# Fifteen questions about a minibinder for interleukin-1

The target is interleukin-1, a name shared by signalling proteins that drive inflammation; the chain used here may be only one domain of it. The site combines a largely nonpolar helical stretch, from His21 to Phe30 and on to Glu33, with a neighbouring loop around Pro43 to Lys45 and nearby strands. The binder is a 65-residue minibinder made of four short helices. Every structure and every outcome below is a structure prediction model's estimate, with nothing measured in the lab, so whether any design truly binds is unknown.

Target sequence: MAVPRRQRCHRMGICRCPPSHLISLLLFLFASETACRPSGKRPFKMQAFRIWDINQKTFYLRNNQLVAGYLQGPNTNLEEEIDVVPVEPHTMFLGIHGRKLCLACVNVGNEIRLQLEEVNITDLSRTREEDKRFTFIRSENGPTTSFESAACPGWFLCTELEADQPVSLTNTPKEAIKVTKFYFQQN

Starting design, the first parent sequence: PSPETMLRDPILMLSDEAQDRIVRRLREAIERQGGLSPEEMRQFERMYGRVNDPRWQDLWRWLQQ

Here is the predicted structure of the unmutated complex.
């Protein structure tokens, strides 16, 4: 099998060293596995992650709402893990592990809201327009990650500074009282 | 994250079937070229040598023969 050996970055006129043959081969094989013509379906696996904000708040469910707070002692077993299904390298669907609930960003009466919808995360599709409300764009800033809504650009997953408040969305991610930076760890 | 980690992570997030195909095709390509260079061996070790996944560990073990 022949692997193309081409420079990949020609826009802007800046190109560092070309990738090694191994890296070029891995890129080729990855592209071969992620090309999906008829459905837009990607062959990514679902994985569960532990997620917490920069103030160490973790997620749990209360009255069918996702809430961020400090779980201590035996209450630490109430922590919910988040299922992640990547749909592109930097976009994903997010769900509550084991509960068939997915995070959705919706516009209701000119208010942008985060809500949990009862749907199987594996039934969601990148190409179906109504499933865009479940799509988050991951971006990294140093050691932390933020999650922007694809359906509601400029709105970010956030927790309140105060504990035991619902997880929500904010369009003012620079405000000190809106925590939009998270750590997450694959189990 | 390092450039190698940026490629490693997306590949490791693929389904088991997709990763099996990648490993098979990668082994075949390496056999055709007569192995990996010393630099490529170091790259592979950094990317997959410590991954807790039997198929990638088997490939790494095979490369070291």
């Amino acid at each position: 099998m022949a692997v193309p050996r081409r420079q990949r970055c020609h826009r802007m006129g800046i190109c560092r060293c070309p990738p090694s043959h191994l890296i070029s081969l891995l890129l080729f094989l990855f592209a071969s596995e992620t090309a999906c013509r008829p459905s837009g379906k990607r062959p990514f696996k679902m994985q569960a992650f532990r997620i917490w904000d920069i103030n160490q708040k973790t997620f749990y469910l209360r009255n069918n709402q996702l809430v961020a707070g400090y779980l201590q002692g035996p209450n630490t077993n109430l922590e919910e893990e988040i299922d992640v299904v990547p749909v592109e390298p930097h976009t994903m669907f997010l769900g509550i592990h084991g509960r068939k609930l997915c995070l959705a960003c919706v516009n209701v009466g000119n208010e942008i809201r985060l809500q949990l919808e009862e749907v199987n995360i594996t039934d969601l599709s990148r190409t179906r327009e109504e499933d865009k409300r479940f799509t988050f764009i991951r971006s990294e800033n140093g050691p932390t990650t933020s999650f922007e809504s694809a359906a509601c650009p400029g709105w970010f997953l956030c927790t309140e500074l105060e504990a035991d408040q619902p997880v929500s969305l904010t369009n003012t991610p620079k405000e000190a009282i809106k925590v939009t930076k998270f750590y997450f760890q694959q189990n | 994250p390092s450039p190698e980690t940026m490629l490693r992570d997306p590949i490791l997030m693929l389904s088991d079937e997709a990763q099996d195909r990648i490993v098979r095709r990668l082994r075949e390509a390496i056999e055709r070229q007569g192995g990996l260079s010393p630099e490529e061996m170091r790259q592979f070790e950094r990317m997959y040598g410590r991954v807790n996944d039997p198929r990638w560990q088997d490939l790494w073990r095979w490369l070291q023969q």

1. What follows from changing leucine 14 to phenylalanine and methionine 47 to valine? The mutant is predicted to weaken binding, so the parent sequence stays. In the parent, Leu14, in the loop after helix 1, sits against target Phe30, Pro43 and Phe44, while Met47 on helix 3 covers target Ile23 and Leu26. The mutant's pose is too uncertain to show new contacts. Valine's shorter side chain may cover less of the target than methionine's, but the pair cannot be separated.

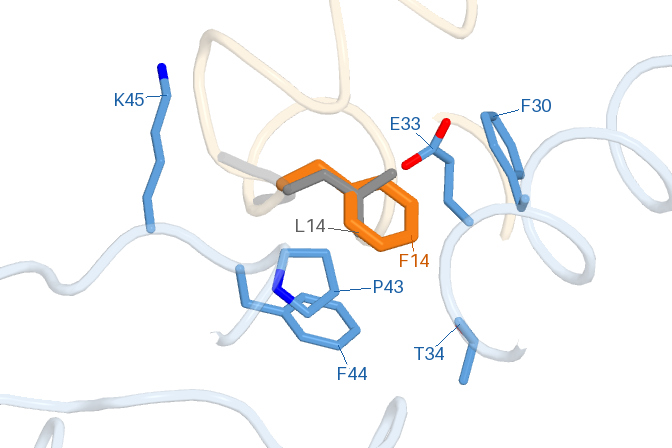
Close-up of leucine 14 to phenylalanine, old side chain gray and new one orange, with target Phe30, Pro43, Phe44 and Lys45 among the residues in blue. Only one of the repeated predictions is pictured each time, with dashes for its possible hydrogen bonds; the discussion ignores those that don't recur across predictions.

2. What if arginine 25 becomes alanine and glutamate 40 becomes tyrosine? Predicted affinity falls, and the parent sequence is kept. Arg25 on helix 2 lies along target Leu29 and hydrogen-bonds to target Ser32; Glu40 on helix 3 touches target Leu22 and hydrogen-bonds to its backbone. No reliable pose shows what replaces these contacts. Alanine is probably too short to do arginine's work, though the tyrosine may share the blame.

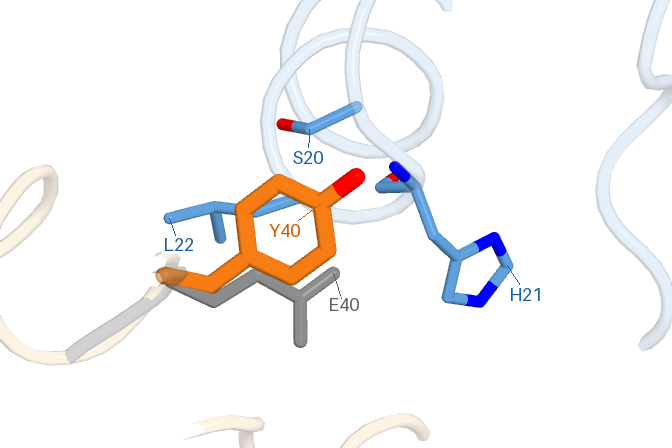
Close-up of glutamate 40 to tyrosine, laid onto the earlier design's pose, with target Ser20, His21 and Leu22.

3. How does the interface take isoleucine 11 to leucine together with leucine 26 to glutamine? This mutant is expected to be a weaker binder and is set aside. Ile11 on helix 1 rests on target Leu26 and Phe30. The binder's Leu26, on helix 2, sits among target Leu25, Leu26 and Leu29. The model does not settle on a trustworthy pose for the mutant. Glutamine plausibly suits that greasy cluster poorly because it is polar, but the test does not isolate it.

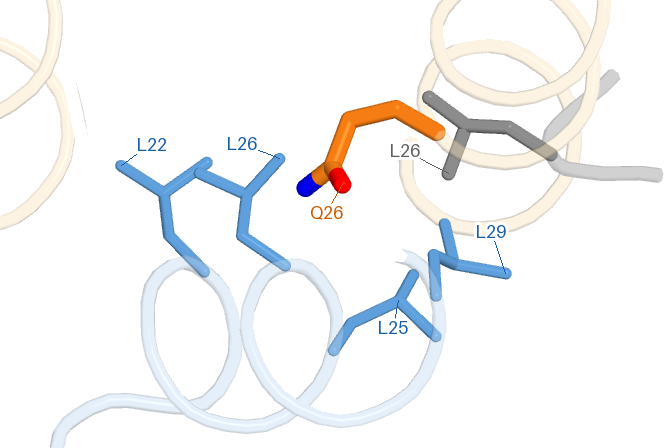
Close-up of leucine 26 to glutamine, with target Leu22, Leu25, Leu26 and Leu29.

4. Do leucine 7 to methionine and arginine 32 to tyrosine change anything? Hardly: predicted affinity is about the same, and the parent sequence stays. On helix 1, Met7 keeps Leu7's contacts with target Leu26 and Leu27 but loses Ile23. Arg32, on helix 2, only grazes target Met1, and Tyr32 finds no lasting partner. Glu40 also gains a hydrogen bond to the backbone of target His21. Leucine and methionine are both nonpolar, which may be why the exchange is tolerated.

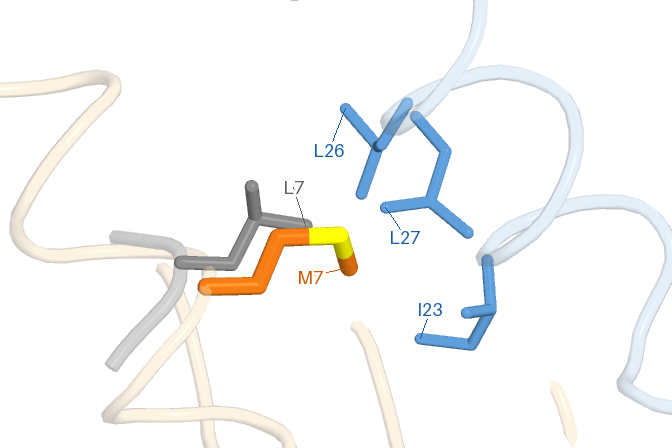
Close-up of leucine 7 to methionine, with target Ile23, Leu26 and Leu27.

5. What happens when glutamate 40 turns into arginine and glutamine 43 into alanine? The mutant underperforms the parent sequence in silico and is not carried forward. Both residues are on helix 3: Glu40 hydrogen-bonds to the backbone of target Leu22, and Gln43 hydrogen-bonds to target Ser20. The new contacts cannot be read with confidence. The substitutions reverse a charge and remove a hydrogen-bonding group, and either loss could matter.

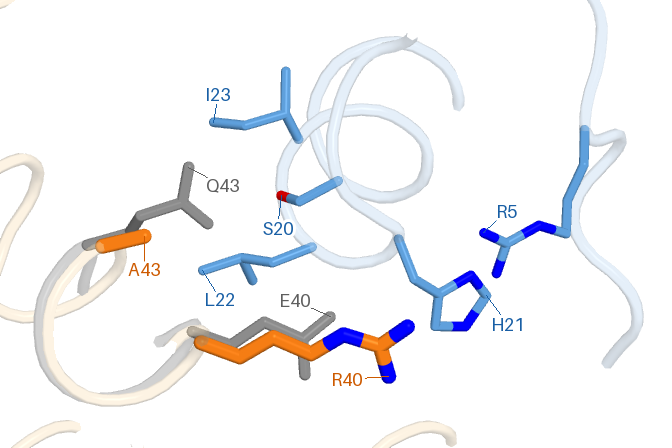
Close-up of glutamate 40 to arginine and glutamine 43 to alanine, laid onto the earlier design's pose, with target Ser20, His21, Leu22 and Ile23.

6. Can serine 15 become phenylalanine while arginine 25 becomes glutamine? The combination is expected to hurt binding, and the parent sequence remains. Ser15, in the loop between helices 1 and 2, shares a backbone-to-backbone hydrogen bond with target Pro43; Arg25 has the Leu29 and Ser32 contacts already described. The mutant's own contacts are unclear. Phenylalanine's bulk may disturb the close approach of the loop, but glutamine 25 could equally be responsible.

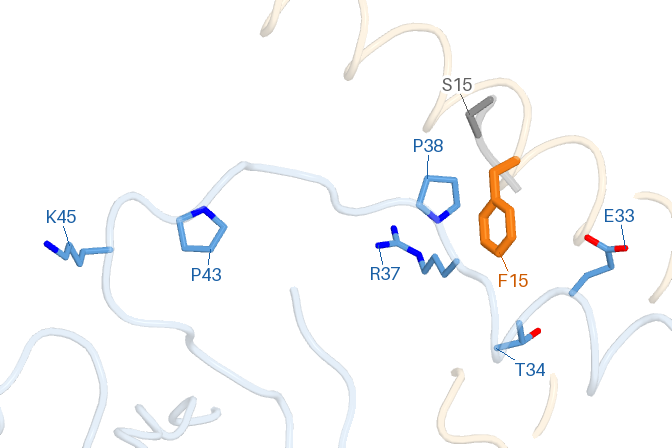
Close-up of serine 15 to phenylalanine, with target Glu33, Thr34, Pro43 and Lys45 among those drawn.

7. What does isoleucine 22 to phenylalanine do by itself? Predicted affinity stays roughly level, so the parent sequence is retained. Ile22, on helix 2, touches target Leu29 and Glu33; Phe22 instead covers Leu26, Leu29 and Phe30. Elsewhere, Arg25 exchanges its hydrogen bond to Ser32 for a salt bridge with target Glu33, and Ala18 loses contact with Glu33. These gains and losses may roughly cancel.

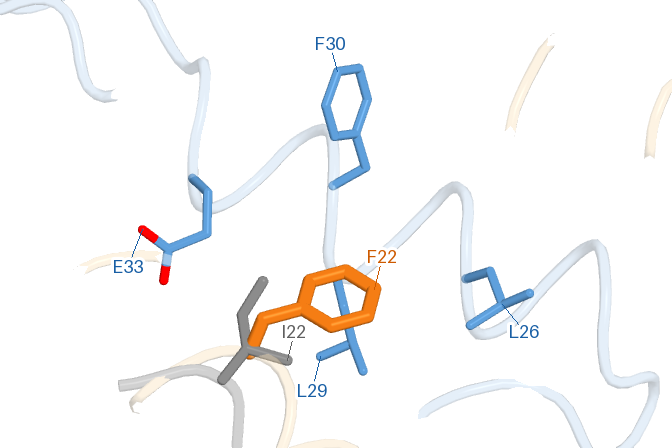
Close-up of isoleucine 22 to phenylalanine, with target Leu26, Leu29, Phe30 and Glu33.

8. What if glutamates 28 and 31 both become glutamine? The model sees essentially no difference, and the parent sequence stands. Both positions are on helix 2, and neither has a steady target contact before or after the substitution. Removing two negative charges where nothing is touched would be expected to matter little. The one contact gained is distant, from Glu40 to the backbone of target His21.

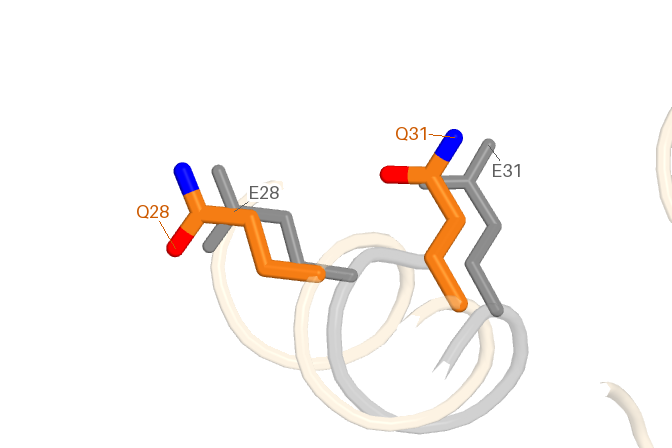
Close-up of glutamates 28 and 31 to glutamine, where no target residue is close enough to be drawn.

9. How do glutamine 43 to asparagine and phenylalanine 44 to serine fare together? This double mutant is predicted to be a weaker binder, and it is dropped. On helix 3, Gln43 hydrogen-bonds to target Ser20 while Phe44 lies against target Leu22. The mutant's pose is not dependable enough to compare. Serine, small and polar, cannot offer the nonpolar surface of phenylalanine, though asparagine's shorter reach may contribute too.

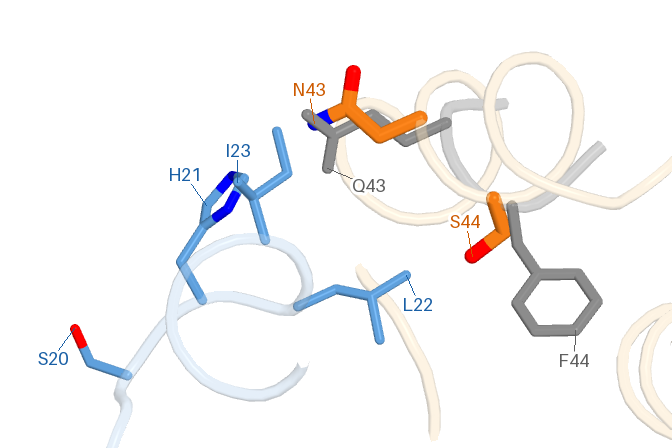
Close-up of glutamine 43 to asparagine and phenylalanine 44 to serine, with target Ser20, His21, Leu22 and Ile23.

10. What do methionine 6 to tryptophan and aspartate 9 to glutamate bring? The mutant is expected to be a stronger binder, and both substitutions pass into a new parent sequence. Both sit on helix 1, where neither original residue holds a steady contact. Trp6 now covers target Leu27, while Glu9 still touches nothing steadily. The binder also shifts: Pro3 reaches Ile23, Tyr48 reaches Leu26, and Glu40 adds the backbone of His21. Tryptophan's broad aromatic surface may help, but the pair was tested only together.

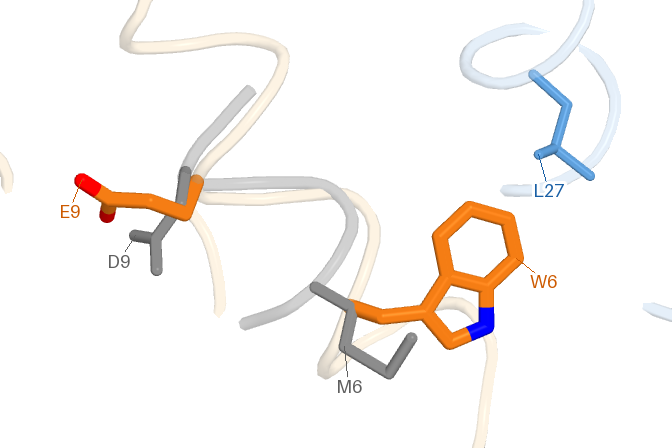
Close-up of methionine 6 to tryptophan and aspartate 9 to glutamate, with target Leu27.

11. Will the new parent sequence accept isoleucine 22 to glutamine and glutamate 40 to threonine? Predicted affinity falls sharply, and neither substitution is kept. Ile22 touches target Leu29 and Glu33, and Glu40 hydrogen-bonds to the backbones of His21 and Leu22. No clear pose reveals the replacements' contacts. Glutamine is polar where a nonpolar side chain met Leu29, and threonine lacks glutamate's charge; how much each costs is unknown.

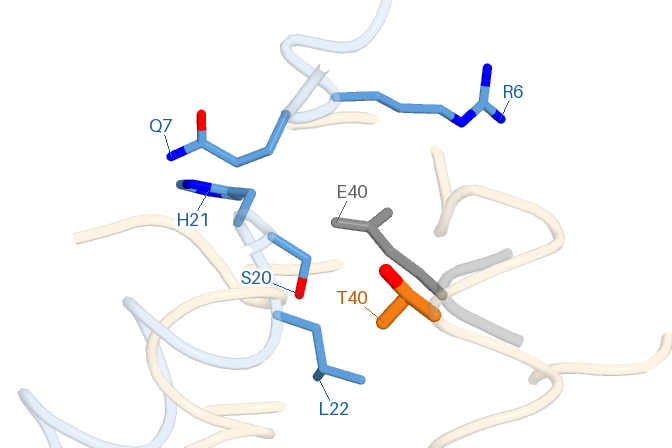
Close-up of glutamate 40 to threonine, laid onto the earlier design's pose, with target Ser20, His21 and Leu22 among those drawn.

12. What if methionine 13 and isoleucine 22 both become phenylalanine? The mutant outperforms its parent in silico, and both substitutions are carried forward. At the end of helix 1, Phe13 keeps the backbone hydrogen bond with target Lys45 and the contact with Pro86, and adds Gln47, Phe49 and Val84. Phe22 again covers Leu26, Leu29 and Phe30. Trp6 gains His90, while Pro3 loses Ile23 and Glu40 loses the His21 backbone. Since phenylalanine 22 alone made little difference in the earlier parent, Phe13 is the likelier source of the gain.

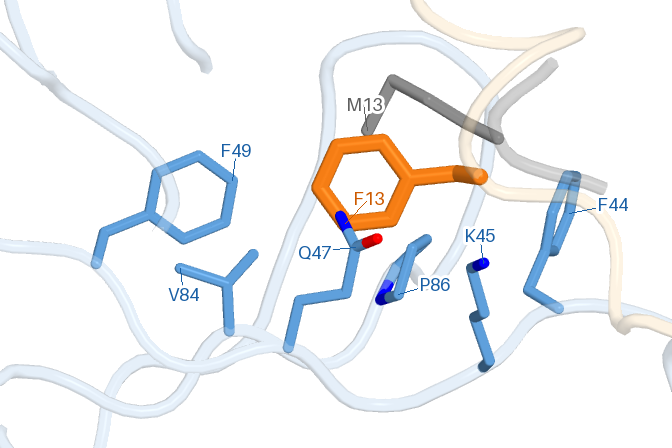
Close-up of methionine 13 to phenylalanine, with target Phe44, Lys45, Gln47, Phe49, Val84 and Pro86.

13. Can arginine 25 become leucine and methionine 47 glutamine? This is predicted to weaken binding greatly, and the parent sequence holds. Arg25 now has a salt bridge with target Glu33 as well as its contacts with Leu29 and Ser32; Met47 covers Ile23 and Leu26. What the mutant does instead is unresolved. Leucine cannot form the salt bridge and glutamine is polar beside nonpolar residues, so either change may be costly.

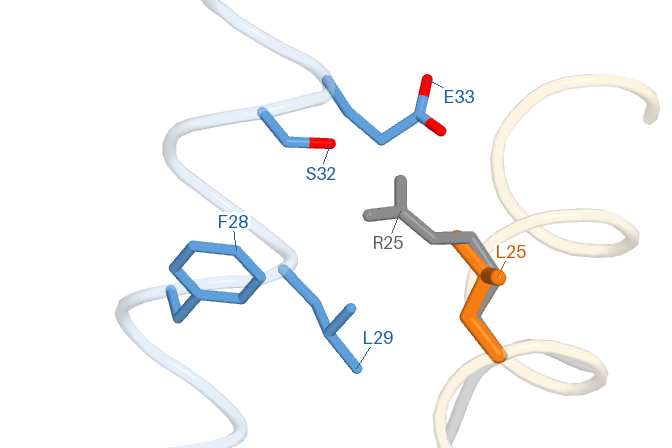
Close-up of arginine 25 to leucine, laid onto the earlier design's pose, with target Phe28, Leu29, Ser32 and Glu33.

14. What does proline 10 to leucine do alone? Predicted affinity rises by a large margin, and leucine 10 joins the parent sequence. On helix 1, Pro10 touches target Phe30, Pro89 and His90; Leu10 keeps Phe30 and Pro89, gives up His90, and adds Phe44 and Pro86. Pro1 picks up His90, Pro3 regains Ile23, and Phe13 adds Phe44. Arg25 loses Leu29 and Ser32, evidently an affordable price. Leucine's longer nonpolar side chain probably suits this greasy pocket better.

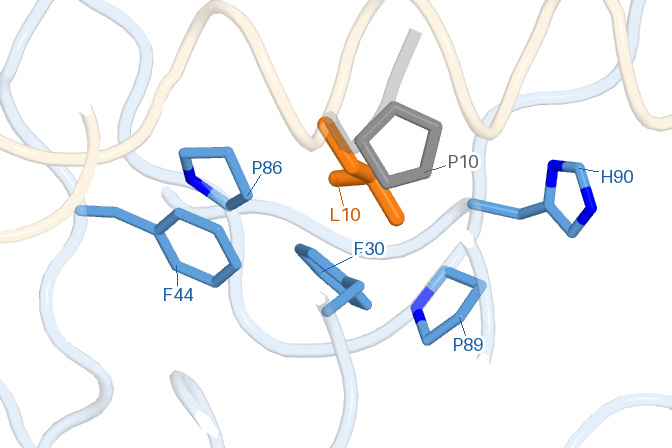
Close-up of proline 10 to leucine, with target Phe30, Phe44, Pro86, Pro89 and His90.

15. And proline 3 to glutamine with leucine 12 to proline? The mutant is expected to be a far weaker binder, and the parent sequence survives. Both substitutions are on helix 1. Gln3 still touches target Ile23, and residue 12 keeps its backbone hydrogen bond to target Gln47. Some contacts are even gained, such as Trp6 with Phe30, while Ile11 loses Leu26. The contacts do not explain so large a drop; proline's poor fit inside a helix is a plausible cause.

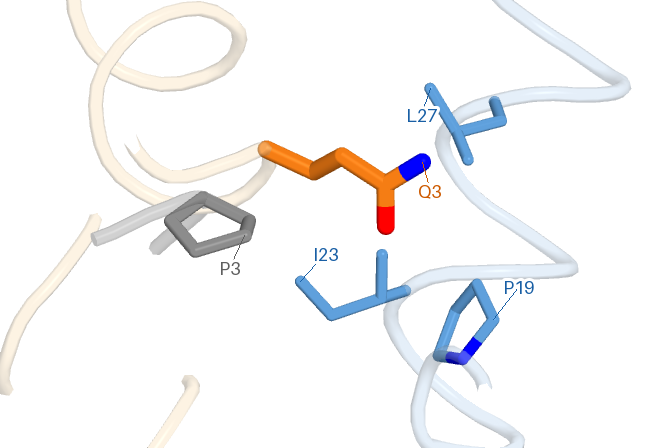
Close-up of proline 3 to glutamine, with target Pro19, Ile23 and Leu27.

The best design overall is therefore the mutant from question 14, which carries tryptophan 6, glutamate 9, leucine 10, phenylalanine 13 and phenylalanine 22. It is predicted to bind far more strongly than the starting design.

Final design: PSPETWLRELILFLSDEAQDRFVRRLREAIERQGGLSPEEMRQFERMYGRVNDPRWQDLWRWLQQ

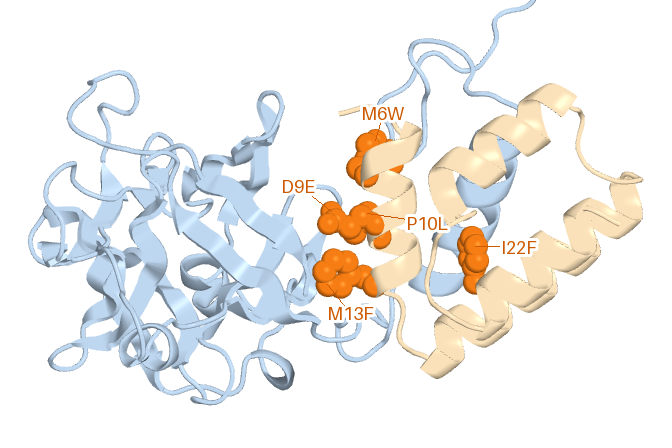
The whole final complex, target pale blue and binder pale orange, with the side chains that differ from the start shown as orange spheres.

What does this target want from a binder? The predictions favor a nonpolar face on helix 1. Leucine at 10 has the clearest support, since it was tested alone; phenylalanine at 13, against Phe44, Phe49, Val84 and Pro86, has good but indirect support. Tryptophan at 6 looks useful, though it arrived with glutamate 9, which forms a salt bridge with target Arg138 in the final model.

On helix 2, position 22 takes isoleucine or phenylalanine, and leucine 26 suits its cluster of target leucines. Arginine 25 seems worth keeping for its charge near Glu33, since alanine, glutamine and leucine all appeared in weaker mutants. On helix 3, the predictions favor glutamate 40, glutamine 43, phenylalanine 44 and methionine 47. All these helix 3 replacements were tested in pairs, so the cost of each remains uncertain.

Best avoided are polar side chains facing the target's leucines, lost hydrogen-bonding groups near Ser20 and Leu22, and, more tentatively, a proline within helix 1 or bulk at serine 15. Changes that touch little, as at 28 and 31, are expected to gain little.